The binder covers a mostly helical face of its target, a TetR-like C-terminal domain-containing protein from Streptosporangiales. Charged side chains alternate with hydrophobic patches on this face, and a short loop lies at one edge.

Target: MRNLAELNVLVSIRVMDELADRLREAVLGRSGDQALRAFMDAYRGYVVANPGRYAAMIQTGMPESAELAEAGERLVDIVLATLREYGLEGADAIHATRCLRAAVHGFTVLESAGGFGRPVNLDDTYDLLTHMLITGLPKPAAPHP

Starting antibody Fv: VH: EVQLVESGGGLIQPGGSLRLSCAASGFTISDYYMSWVRQAPGKGLEWVSVIEILGGTYYADSVKGRFTISRDNSKNTLYLQMSSLRAEDTAVYYCARTSYSSMKYWGQGTMVTVSS VL: DIQMTQSPFTLSASVGDRVTITCRASQSIDDFLNWYQQKPGKAPKLLIYAASNLQSGVPSRFSGSESGTDFTLTISSLQPEDFATYYCQQYYKYPYTFGQGTKVEIK

Every structure and outcome here is a computational prediction, not a measurement. Numbering runs sequentially along each chain. Binder residues carry VH or VL, and unprefixed residues are the target's. The parent is the best design so far.

## Trial 1: VH 58 and 99

Is VH Y58V + S99N something we would regret ordering? Probably, as predicted binding gets worse. In the parent, VH Y58 in CDR-H2 rests against R84, and VH S99 in CDR-H3 hydrogen-bonds to E73. Valine has less reach and asparagine needs more room, but the variant has no reliable placement, and we cannot single out either mutation.

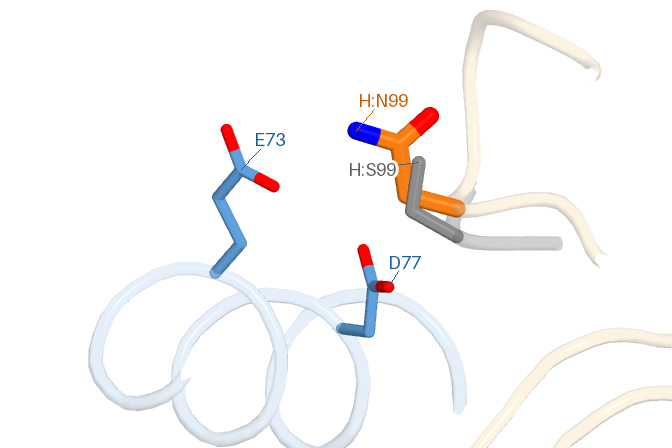
VH S99N near E73 and D77, with the old side chain gray, the new one orange and target residues blue. In every panel, a dashed line is a polar contact in that particular model; the text goes by what most predictions agree on, which may be fewer bonds.

## Trial 2: VH 33 and 54

Should VH Y33R + L54M go into the next round? No, the pair seems to undermine modelled binding. VH Y33 in CDR-H1 lies against D77 and hydrogen-bonds to its backbone, while VH L54 in CDR-H2 nestles among R24, V27, A81 and T82. Two shaped contacts give way to flexible chains, and the docking becomes uncertain. Either could be responsible.

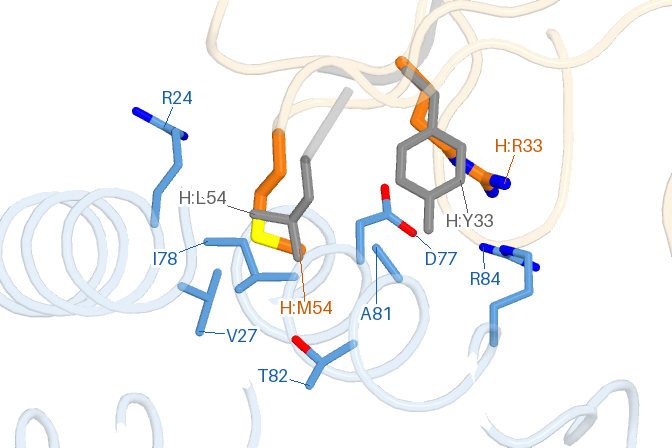
VH Y33R + L54M with R24, V27, D77, A81 and T82.

## Trial 3: VH 100

True or false: with VH Y100K, the binder is predicted to bind less well than the parent. True. This CDR-H3 tyrosine covers L80, and its backbone hydrogen-bonds to D77. Lysine could keep that bond but is a poor cover for leucine, which may be why no convincing complex emerges.

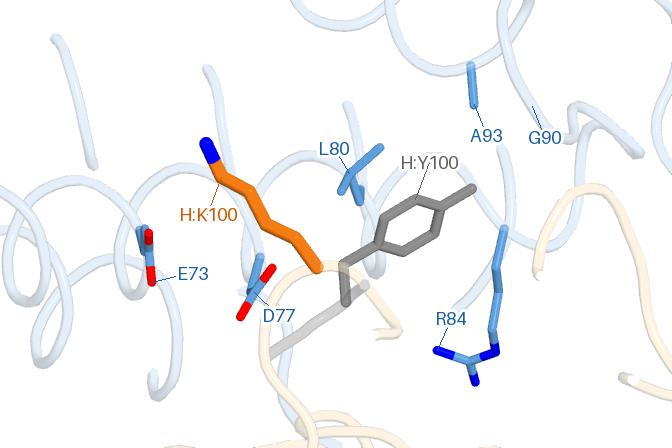
VH Y100K near E73, D77 and L80.

## Trial 4: VH 52

Does VH E52Y reduce predicted binding? Yes, it does. VH E52 in CDR-H2 forms a salt bridge with R84, which neutral tyrosine cannot reproduce. The variant's position is unresolved, so the lost charge pair is a likely cause, though added bulk could also matter.

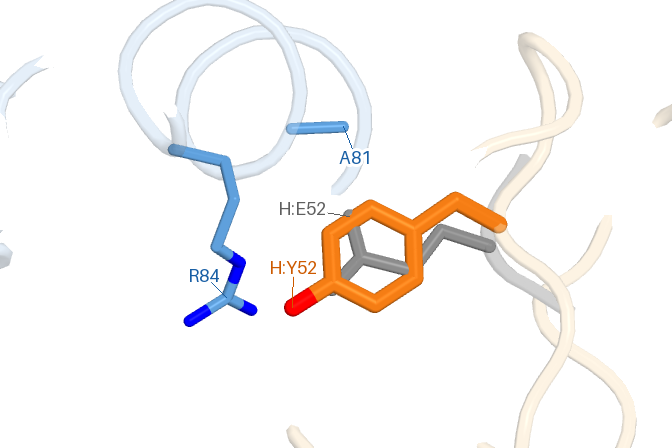
VH E52Y laid onto the parent's pose, beside A81 and R84.

## Trial 5: VH 97

True or false: VH R97H would favor binding in the model. False, it would disfavor it. VH R97 in CDR-H3 makes a salt bridge with E70. Histidine is shorter and mostly uncharged, so it probably cannot take over, and the prediction settles on no clear arrangement.

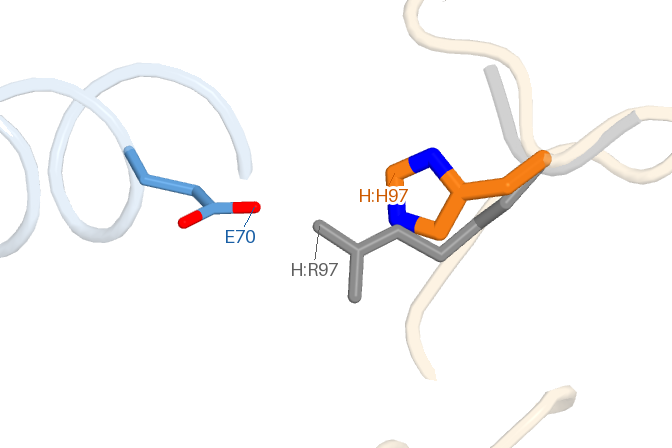
VH R97H beside E70.

## Trial 6: VH 54

How is predicted binding affected by VH L54R? Negatively. Leucine occupies a largely nonpolar patch around V27 and A81, bordered by R24. Arginine would bring length and a positive charge next to another arginine, a plausible reason why it yields no trustworthy pose.

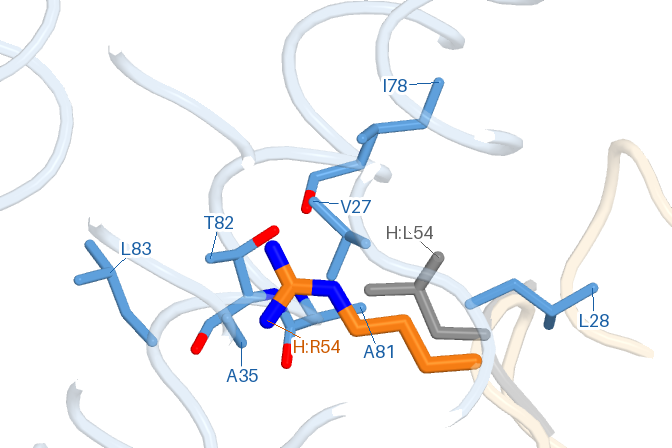
VH L54R laid onto the parent's pose, near V27, I78, A81 and T82.

## Trial 7: VH 54

Would we regret ordering VH L54M alone? Probably, since computed binding is worse. Methionine preserves leucine's hydrophobic character, yet the fit against V27, A81 and T82 is no longer dependable. Its longer, unbranched shape may be the trouble. This mutation could account for trial 2, leaving the effect of VH Y33R unknown.

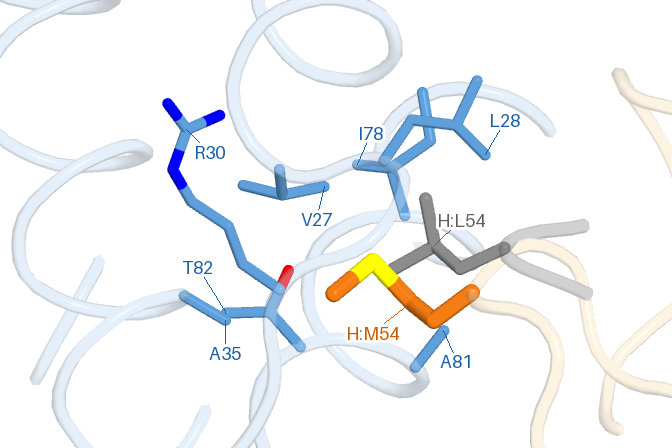
VH L54M near V27, I78, A81 and T82.

## Trial 8: VH 54

Should VH L54D go forward? No, it appears to weaken predicted binding. Aspartate might pair with R24, but it would also press a charge against V27 and A81, where leucine sits comfortably. With no secure placement to inspect, we can only infer that burying the charge costs too much.

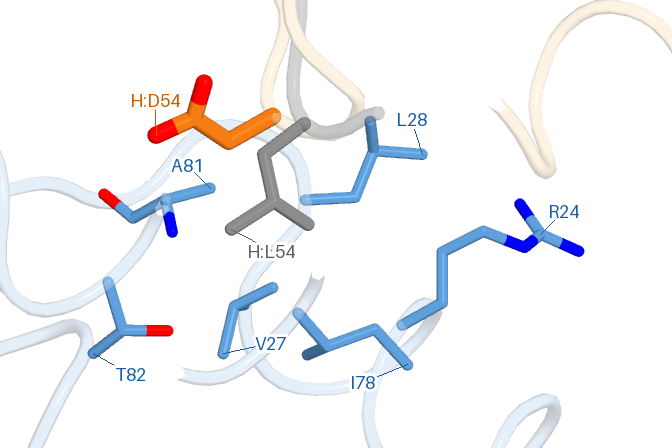
VH L54D with R24, V27, A81 and T82.

## Trial 9: VH 54

True or false: with VH L54Y, expected binding falls below the parent's. True. Tyrosine offers plenty of nonpolar surface, but its rigid ring may be too large for the space leucine fills between R24, V27, A81 and T82. The complex is left ill-defined.

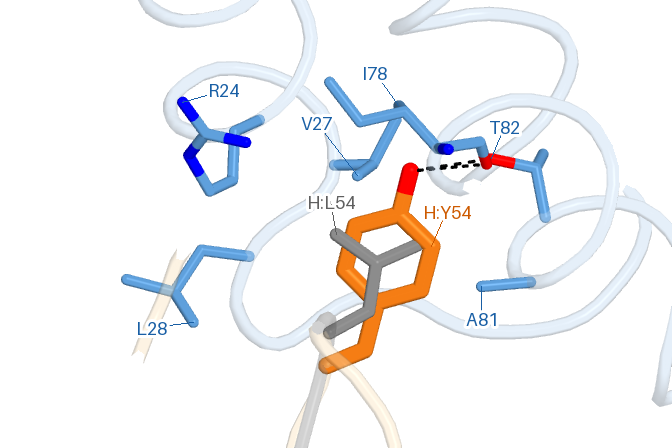
VH L54Y with R24, V27, A81 and T82.

## Trial 10: VH 58

Does VH Y58R reduce modelled binding? Yes. The parent's ring lies against R84, a favorable pairing of aromatic and positive groups. Arginine would set like charges together, and its docking is doubtful. Both replacements tried here remove the ring, which suggests that it matters.

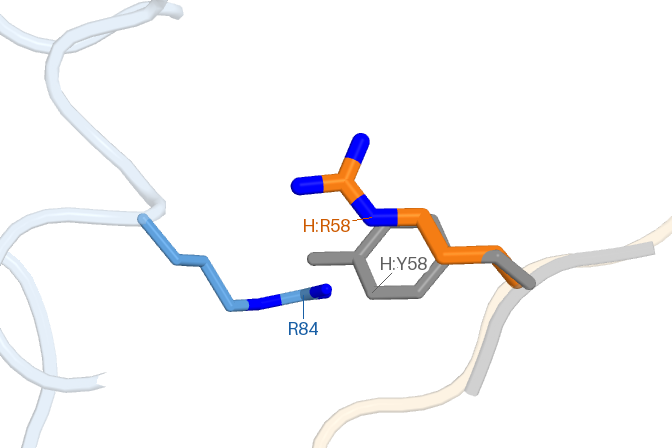
VH Y58R beside R84.

## Trial 11: VL 32

True or false: VL F32T would favor predicted binding. False, it would work against it. VL F32 in CDR-L1 spreads over G90, A91 and I94, where the target's loop meets a helix. Small, polar threonine probably cannot cover that surface, and no firm pose results.

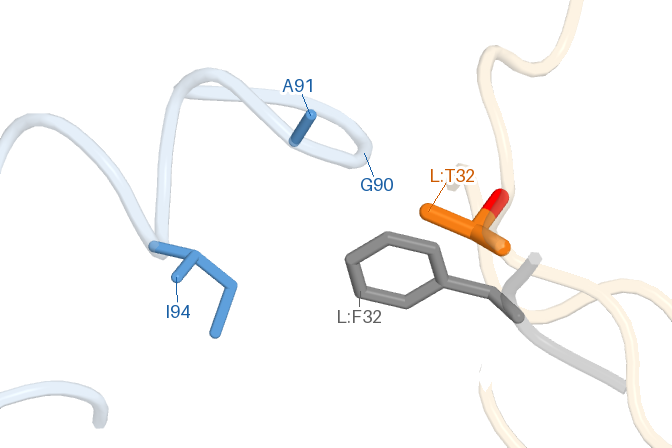
VL F32T near G90, A91 and I94.

## Trial 12: VH 31 and VL 92

How is predicted binding affected by VH D31K + VL Y92W? Very positively, and this design becomes the parent. VH D31 in CDR-H1 makes a salt bridge with R74 but sits close to the like-charged D21. Lysine gives up R74 and pairs with D21, while VH Y32 gains a hydrogen bond to R74.

In CDR-L3, VL W92 keeps the backbone hydrogen bond to G90 and shifts its packing from E89 and G90 to G90 and A91. VL D30 loses its bond to the A91 backbone. Relieved repulsion and a broader ring could both help, but we cannot divide the credit.

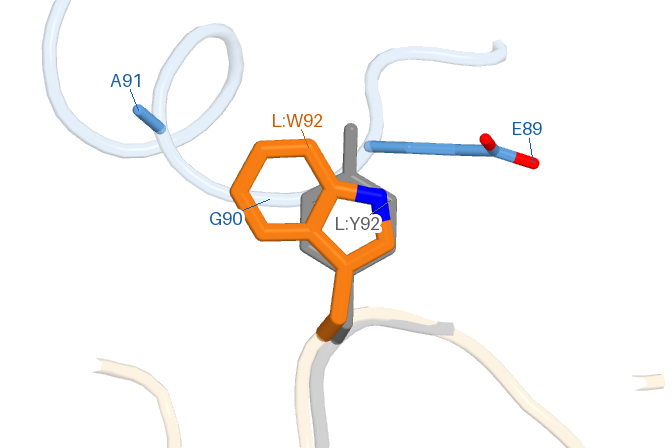
VL Y92W with E89, G90 and A91.

## Trial 13: VH 54

Is VH L54V an order we would regret? No, it improves predicted binding and is carried forward. Valine keeps leucine's contacts with R24, V27 and A81 but lets go of T82. VH Y33 and VH E52 now touch A81, and VH Y33 gains a hydrogen bond to R84 as VL Y94 loses one. A compact nonpolar residue may let its neighbors settle closer, which also fits the poorer results with longer, bulkier or charged ones.

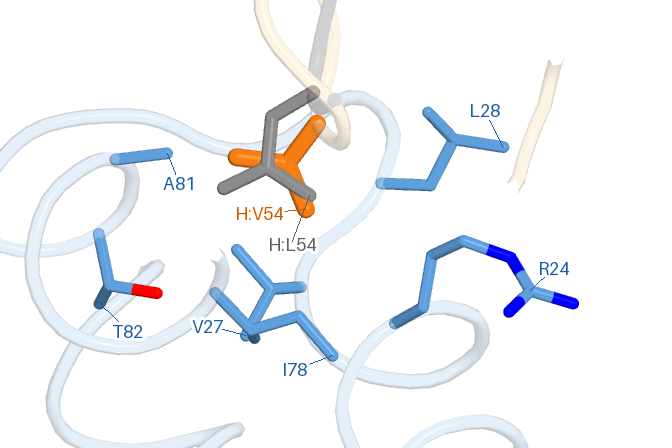
VH L54V with R24, V27, A81 and T82.

## Trial 14: VH 30 and 100

Should VH S30D + Y100P enter the next round? No, predicted binding is far worse. VH S30 in CDR-H1 only grazes R24 in this parent, whereas VH Y100 lies across E73, V76 and L80 and bonds to D77 through its backbone. Proline lacks both the aromatic ring and a backbone NH. That makes it the likelier suspect, but the mutations are not separated and the variant cannot be placed reliably.

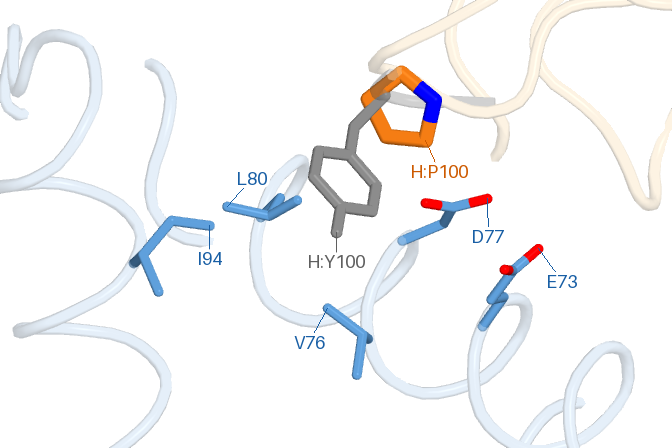
VH Y100P near E73, V76, D77 and L80.

## Trial 15: VH 53

True or false: with VH I53V, the binder is expected to bind less well than the parent. False, it is predicted to bind better and becomes the new parent. In CDR-H2, isoleucine touches R24, D77 and I78, while valine keeps only I78. Trimming may ease crowding, but the contacts alone do not explain the gain.

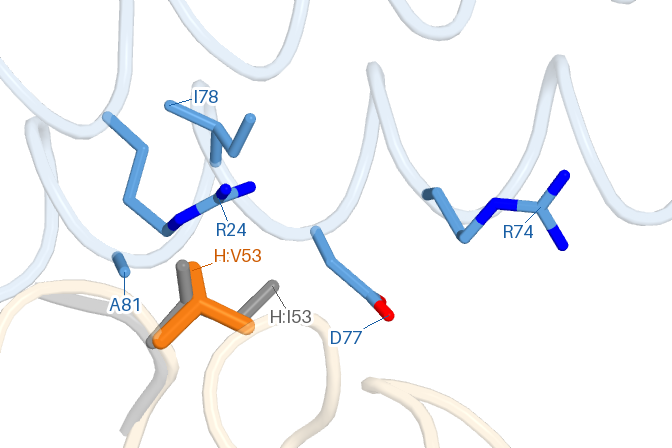
VH I53V near R24, D77 and I78.

## Trial 16: VH 32

Does VH Y32W reduce predicted binding? No, it holds about level, and the parent stays. In CDR-H1, tryptophan trades tyrosine's hydrogen bond to R74 for wider packing across E70, E73 and R74. VH R97 regains its salt bridge with E70, but VH S99 and VH S101 lose hydrogen bonds to E73. The gains and losses seem to cancel.

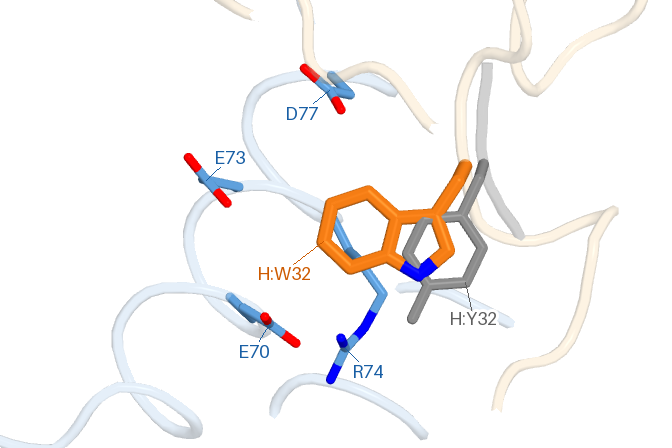
VH Y32W with E70, E73 and R74.

## What the target wants

The best design carries VH D31K + I53V + L54V and VL Y92W. It is predicted to bind far better than the start, with a confidently modelled interface.

Final design: VH: EVQLVESGGGLIQPGGSLRLSCAASGFTISKYYMSWVRQAPGKGLEWVSVIEVVGGTYYADSVKGRFTISRDNSKNTLYLQMSSLRAEDTAVYYCARTSYSSMKYWGQGTMVTVSS VL: DIQMTQSPFTLSASVGDRVTITCRASQSIDDFLNWYQQKPGKAPKLLIYAASNLQSGVPSRFSGSESGTDFTLTISSLQPEDFATYYCQQYWKYPYTFGQGTKVEIK

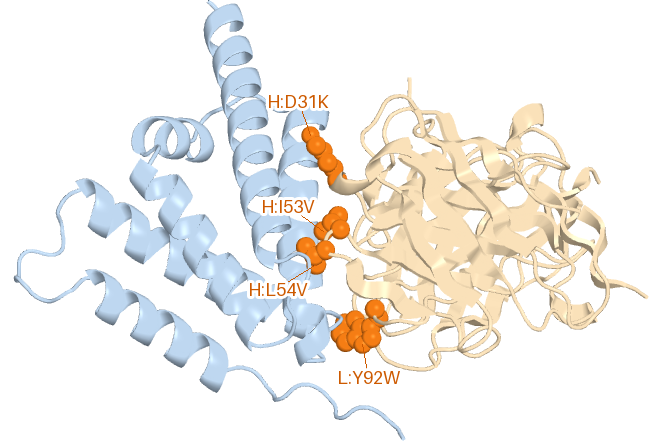
The whole final complex, with the target pale blue, the binder pale orange and the changed side chains as orange spheres.

The predictions favor small, branched hydrophobic residues at VH 53 and VH 54, facing I78, V27 and A81. Around R84 they favor acidic VH E52 and aromatic VH Y58, joined by VH Y33 and VL Y94. Rings also suit the nonpolar patches, with VH Y100 over V76 and L80, and VL F32 and VL W92 over G90 and A91.

E73 is met by polar VH S99, VH S101 and VH K104, while R74 accepts either tyrosine or tryptophan at VH 32. Lysine at VH 31 is supported only together with VL W92, and its bridge to D21 is not seen in the final model. Arginine is preferred to histidine at VH 97, although its bridge to E70 comes and goes.

The predictions argue against length, bulk or charge at VH 54, against losing the acid at VH 52, and against removing the rings at VH 58, VH 100 and VL 32.